The target was an SCP2 domain-containing protein from an Actinomycetes bacterium.

Target sequence: MKLNTERLKEIMNADPEFALSSRMWDARLRYRLGDDSFLIVIRNGIVTDIVPAPGLFHEFTADIWAPDEVWSEILAAVPAPLFQDLFPAQFHHGLRITGDLESFYCYYAAVRRTTDLMRQVNNEASRAA

Starting binder sequence: HRFTIEEIEELLKRNGADFLIRIVRKIIEKYPEIQQNLGIMLYYMLKGGLNKEEIYEIVKSFL

Computed backbone of the complex, before any changes:
């Protein structure tokens, strides 16, 4: 599943809620949307880069994988029950989270906001049609 | 680390989140296999200082 990662970086860095929730957080979040992937690089609440299709040498703090159909439900404008957030999708729909779980869950407010902003990006393209 | 139901309840109480105990019990009753993962998530979300209303919304999404 393709996502406009340039737009995602722009709106994440313009979002006060993301800035507040990611303050003091250094993270490298690898998102795998089926076969498509990107790495969000966060330094103290700022997205410094979103690396498309990260290779073997791109370290990550957390890796979030799901098949295309699961991401389509999560990123729908109004998600169905149990697709509203990564947690229910992890337990009910096969979304997998691996890596530094302490860092990930301690900053889950930023992770949850990132999902909201990904949803916004996914539905901006829809509205443009 | 292993989370018993009693340890999860005590974790919630000591963090001023005892209003979550009823819904957390319902989730564990319905999905007993997630008890350890739910305990770990609650522990780190509270440690990270997540807003308790946000924690409620996250937990509610399991139902």
């Amino acid at each position: 599943m393709k996502l406009n990662t340039e737009r995602l970086k722009e709106i994440m860095n313009a979002d006060p809620e993301f800035a507040l929730s990611s303050r003091m957080w250094d993270a490298r979040l690898r998102y795998r949307l089926g076969d498509d992937s990107f790495l969000i690089v966060i330094r103290n609440g700022i997205v410094t880069d979103i690396v498309p299709a990260p290779g073997l040498f791109h370290e990550f703090t957390a890796d979030i994988w799901a098949p295309d159909e699961v991401w389509s439900e999560i990123l729908a404008a109004v998600p169905a029950p149990l697709f509203q957030d990564l947690f229910p999708a992890q337990f009910h729909h096969g979304l997998r989270i691996t890596g530094d779980l302490e860092s990930f869950y301690c900053y889950y407010a930023a992770v949850r906001r990132t999902t909201d902003l990904m949803r916004q990006v996914n539905n901006e393209a829809s509205r443009a049609a | 680390h292993r989370f018993t139901i009693e340890e999860i309840e005590e974790l919630l109480k000591r963090n001023g989140a005892d209003f979550l105990i009823r819904i957390v019990r319902k989730i564990i009753e319905k999905y007993p296999e997630i008890q350890q993962n739910l305990g770990i998530m609650l522990y780190y979300m509270l440690k990270g200082g997540l807003n308790k209303e946000e924690i409620y919304e996250i937990v509610k999404s399991f139902l």

All structures and binding effects here were computed, not measured, and could be mistaken.

## Trial 1: Position 31

The binder variant with glycine in place of Tyr31 was predicted to bind worse than the starting design, the first reference. This loop tyrosine had rested against the target's His92. The variant could not be placed reliably on the target, so its contacts were unknown. Losing the ring or loosening the loop might have been responsible.

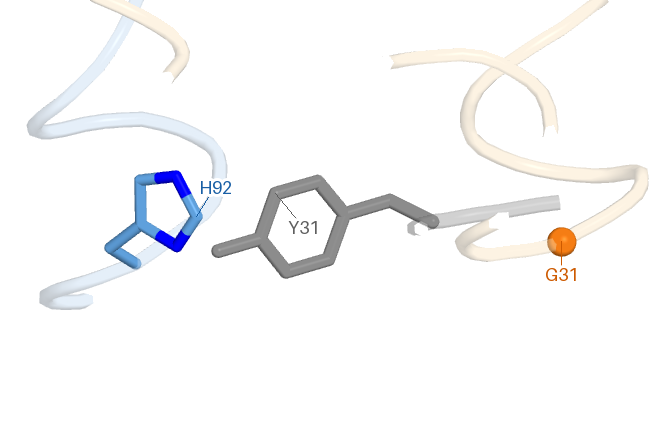
Glycine (orange) in place of Tyr31 (gray) near the target's His92 (blue), with the variant laid onto the earlier design's pose. Each close-up shows one of several predicted models, with close polar atoms joined by dashes; only those that persist from model to model count as bonds in the text.

## Trial 2: Positions 54, 57 and 61

With phenylalanine in place of Glu54, aspartate in place of Glu57 and aspartate in place of Ser61, all in helix 4, predicted binding got far better. Glu54 had touched the target's Ala109 and formed a salt bridge with its Arg112, whereas phenylalanine lay against both and reached Tyr108 too. Position 57 still only grazed Arg112, position 61 loosened its contact with the target's Pro88, and the binder's Leu38 gained the target's Phe87.

Covering that patch with a nonpolar ring plausibly helped, though the edits were not separated. All three were carried forward as the new reference.

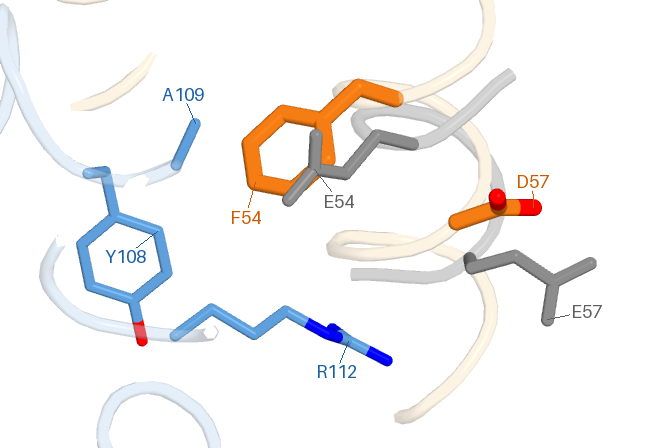
Phenylalanine in place of Glu54 and aspartate in place of Glu57, with the target's Tyr108, Ala109 and Arg112.

## Trial 3: Position 31

The binding prediction for phenylalanine in place of Tyr31 was essentially no change, and the reference stood. Either ring met the target's His92. Together with the glycine result, this suggested that the ring mattered and the hydroxyl was dispensable.

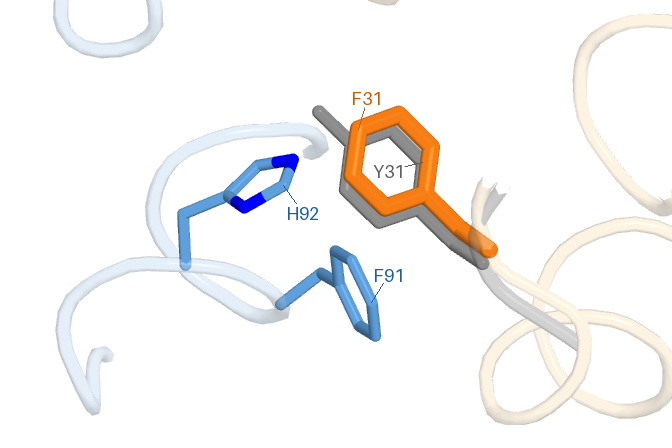
Phenylalanine in place of Tyr31, with the target's Phe91 and His92.

## Trial 4: Position 50

With glutamate in place of Leu50, the predicted affinity was lower, and the edit was dropped. Both side chains, in the loop before helix 4, only skimmed the target's Tyr105, Cys106, Tyr108 and Ala109, with glutamate also brushing Tyr107. The binder's Ile58 lost its contact with the target's Arg112. A charge beside this largely nonpolar surface probably gave up water without gaining a partner.

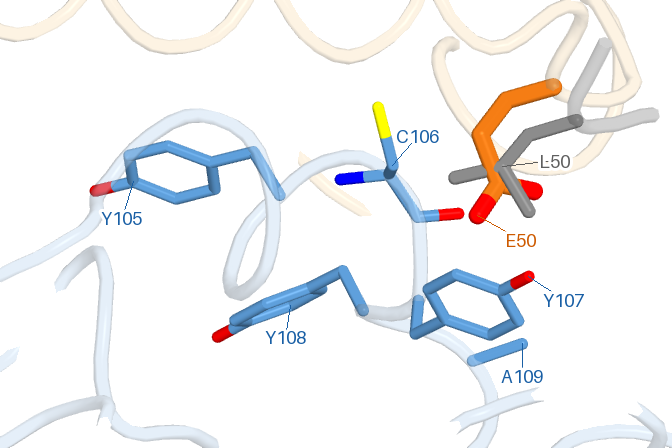
Glutamate in place of Leu50, with the target's Tyr105 through Ala109.

## Trial 5: Position 54

Were tyrosine adopted in place of Phe54, the target would be held more weakly, according to the prediction. Tyrosine kept the target's Ala109 but lost Tyr108 and Arg112. The added hydroxyl may have kept the ring from settling where phenylalanine had, and Phe54 was retained.

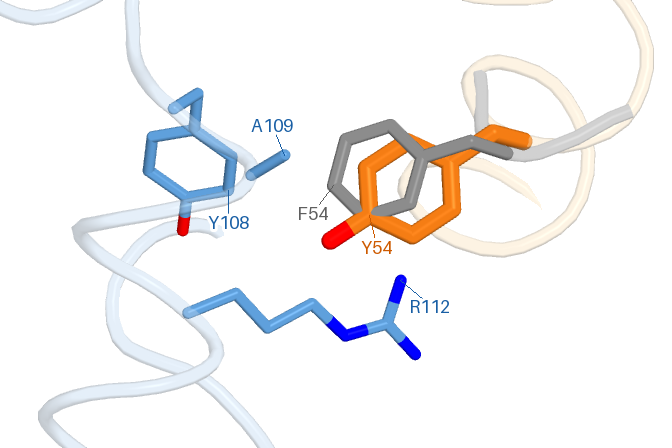
Tyrosine in place of Phe54, with the target's Tyr108, Ala109 and Arg112.

## Trial 6: Position 44

The form with lysine in place of Tyr44 performed far worse than the reference in the prediction and was discarded. From helix 3, tyrosine had spanned the target's Leu101, Glu102 and Tyr105, but lysine reached only Tyr105. Contacts also shifted elsewhere, with the binder's Leu38 and Ile58 each losing one while other residues gained some. Although lysine might have paired with Glu102, no salt bridge appeared, and a slender chain apparently could not replace the broad ring.

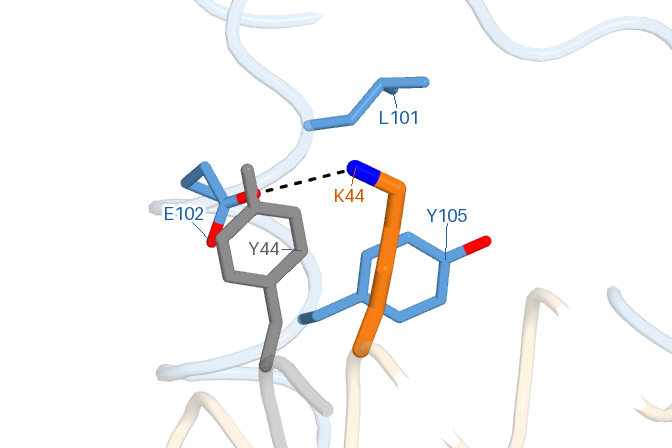
Lysine in place of Tyr44, with the target's Leu101, Glu102 and Tyr105.

## Trial 7: Positions 34, 50 and 54

The variant with methionine in place of Ile34, tryptophan in place of Leu50 and arginine in place of Phe54 was predicted to bind far worse. Methionine, in helix 3, extended from the target's Phe91 to Phe87 and Pro88. Tryptophan settled against the target's Tyr108 and Ala109 and hydrogen-bonded to its Cys106 backbone. Arginine, however, merely brushed Ser21 and Ala109, abandoning Tyr108 and Arg112.

Trading the ring for a positive charge near the target's Arg112 was a plausible cause, but no single edit could be blamed. None was kept.

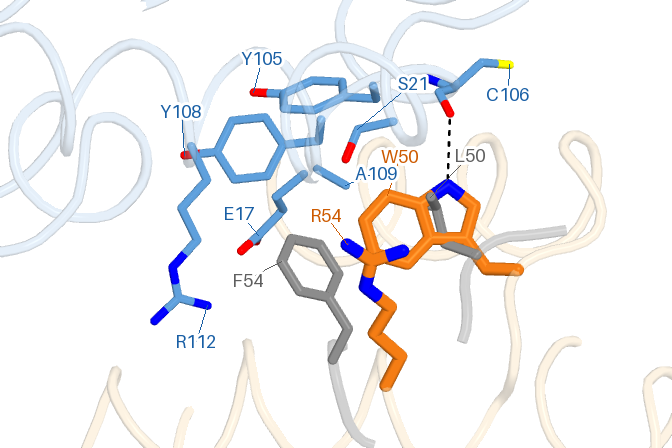
Tryptophan in place of Leu50 and arginine in place of Phe54, with target residues including Ser21, Cys106, Tyr108, Ala109 and Arg112.

## Trial 8: Position 54

With aspartate in place of Phe54, predicted binding got worse, so the reference stood. Despite a charge complementary to the target's Arg112, the short side chain made no lasting contact, and the binder's Tyr44 lost the target's Leu101. Every replacement for Phe54 had now given up Tyr108 and Arg112, suggesting that this ring's fit was what counted.

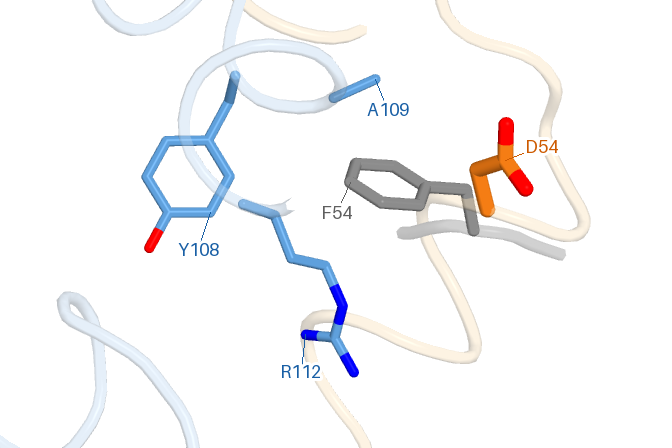
Aspartate in place of Phe54, with the target's Tyr108, Ala109 and Arg112.

## Trial 9: Positions 41, 47 and 57

The binding prediction for leucine in place of Met41, glutamine in place of Lys47 and asparagine in place of Asp57 was about even with the reference, which stayed. In helix 3, leucine preserved methionine's contacts with the target's Phe87 and Tyr105, and glutamine exchanged the salt bridge to its Glu102 for a hydrogen bond. Asparagine lost a marginal contact with the target's Arg112. The main interactions seemed to survive, although offsetting effects could not be excluded.

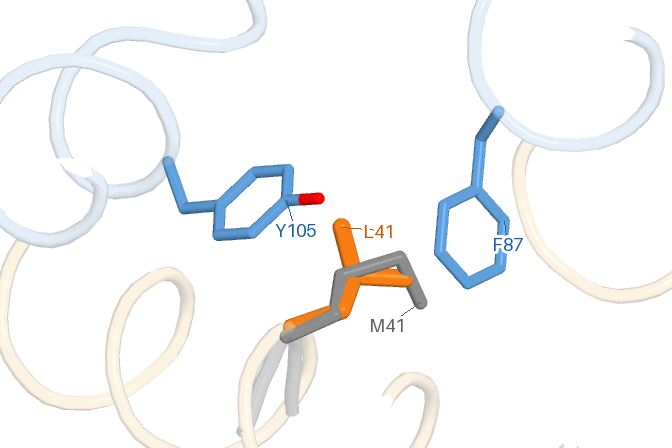
Leucine in place of Met41, with the target's Phe87 and Tyr105.

## Trial 10: Position 38

With tyrosine in place of Leu38, the predicted affinity was about the same, and the edit was not kept. This helix 3 position switched from the target's Phe87 to its Phe91. The binder's Leu42 picked up Phe87, its Met41 gained Gln90 and Phe91, and its Asn37 lost Phe91. The larger ring appeared to redistribute the packing without improving it.

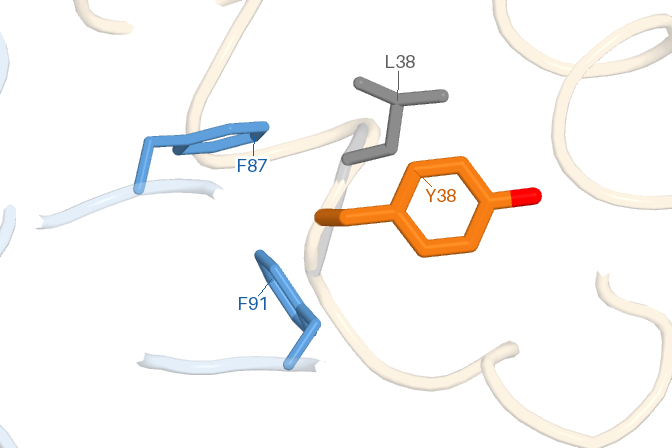
Tyrosine in place of Leu38, with the target's Phe87 and Phe91.

## Trial 11: Position 62

Were methionine adopted in place of Phe62, the target would be held more tightly, the prediction indicated, and this variant became the reference. Late in helix 4, phenylalanine had touched the target's Phe87, Pro88, Phe91 and His92, while methionine kept only Phe87 and Pro88. The contacts did not explain the gain, though a flexible nonpolar chain may have fitted with less strain.

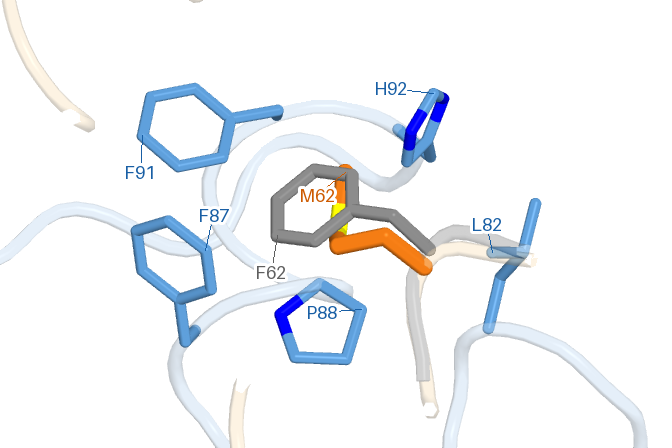
Methionine in place of Phe62, with the target's Leu82, Phe87, Pro88, Phe91 and His92.

## Trial 12: Position 45

The form with glutamine in place of Met45 was predicted to perform far worse than the reference and was set aside. From helix 3, methionine had lain against the target's Tyr105 and Tyr108, but glutamine held only Tyr105. The target's Arg112 also lost its contact with the binder's Ile58 and a salt bridge with the binder's Asp61. The side chains were similar in length, so the polar amide was the likely liability beside these rings.

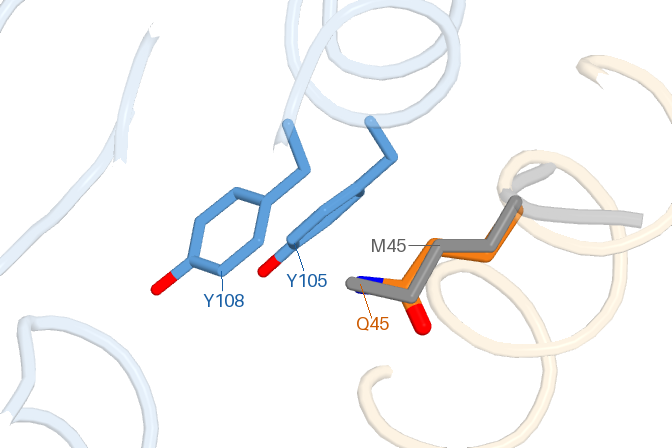
Glutamine in place of Met45, with the target's Tyr105 and Tyr108.

## Trial 13: Position 58

The variant with valine in place of Ile58 was predicted to bind better and became the reference. Valine, shorter by one carbon, kept the contacts with the target's Tyr108 and Arg112. Further along helix 4, Asp61 came to rest on the target's Pro88 and Met62 reached its Phe91. The smaller side chain may have let the helix sit closer.

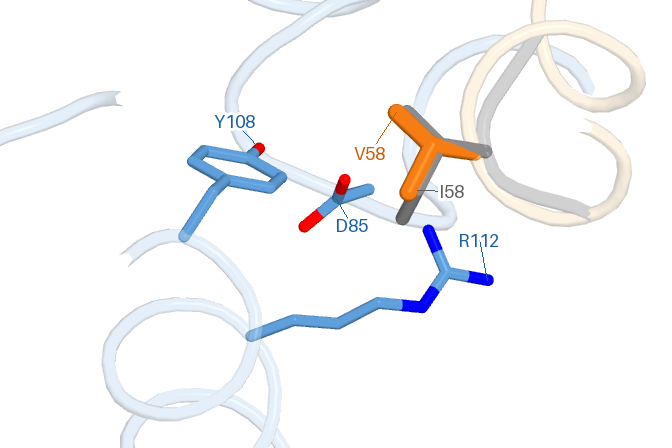
Valine in place of Ile58, with the target's Asp85, Tyr108 and Arg112.

## Trial 14: Position 45

With tyrosine in place of Met45, predicted binding got worse, and methionine stayed. Tyrosine still touched the target's Tyr105 and Tyr108, but the neighboring binder residue Tyr44 lost the target's Leu101. The rigid ring may have crowded the site. With the glutamine result, this pointed to a need for a side chain both nonpolar and pliable.

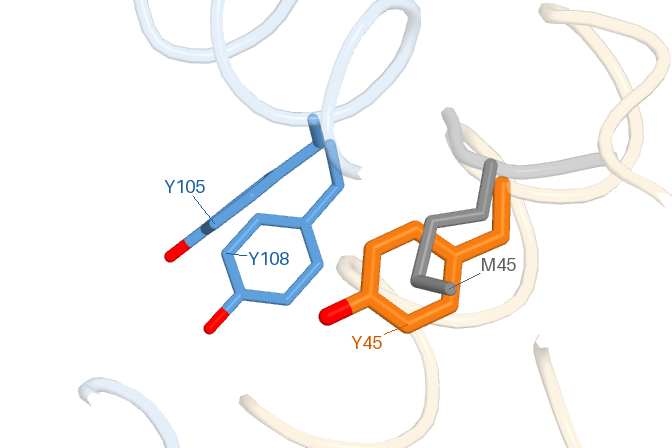
Tyrosine in place of Met45, with the target's Tyr105 and Tyr108.

## Trial 15: Position 22

The binding prediction for proline in place of Arg22 was little or no change, and the reference stood. Neither residue, in helix 2, made lasting contact with the target. Proline can disrupt a helix, but any such effect did not show in this outcome.

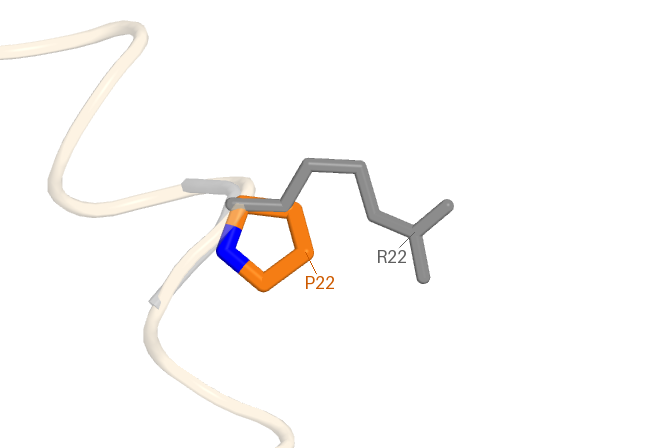
Proline in place of Arg22, with no target residue close enough to be drawn.

## Trial 16: Position 7

With alanine in place of Glu7, the predicted affinity was about the same, and the edit was not kept. This helix 1 position lay away from the target with either side chain, which probably explained why removing its charge mattered so little.

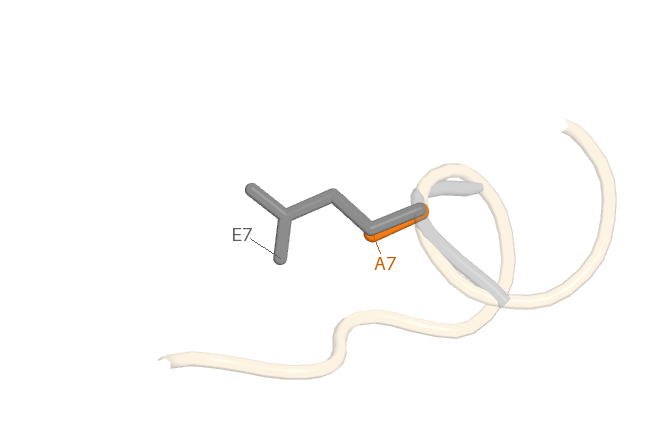
Alanine in place of Glu7, with no target residue close enough to be drawn.

## The resulting design

The best design was the reference from trial 13, which carried Phe54, Asp57, Val58, Asp61 and Met62. It was predicted to bind far better than the starting design, and its interface was modelled with confidence.

Final binder sequence: HRFTIEEIEELLKRNGADFLIRIVRKIIEKYPEIQQNLGIMLYYMLKGGLNKEFIYDVVKDML

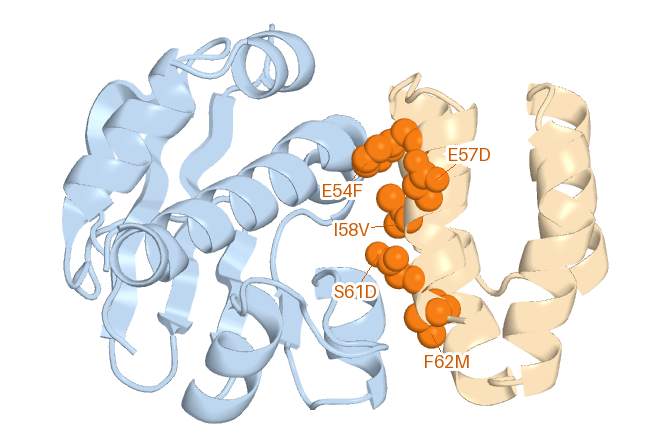
The whole final complex, with the target pale blue, the binder pale orange and the side chains that differ from the start as orange spheres.

## What the target wants

The predictions favored a binder whose helices 3 and 4 covered two largely aromatic target patches. At the patch running from the target's Leu101 to Arg112, they favored a broad ring at binder position 44, flexible nonpolar methionine at 45, phenylalanine at 54 and compact valine at 58. At the target's Phe87, Pro88, Phe91 and His92, they favored methionine at binder position 62 and a ring at 31, supported by nonpolar contacts from 34, 38 and 41.

The binder's Lys47 and Asp61 formed modelled salt bridges with the target's Glu102 and Arg112, though neither was tested alone, and Asp61 also lay near the like-charged target residue Asp85.

The predictions argued against glycine at binder position 31, charged replacements at 44, 50 and 54, glutamine at 45, and tyrosine at 45 or 54. Overall, they favored a well-fitted nonpolar side chain over a bulkier one or a charge without a partner.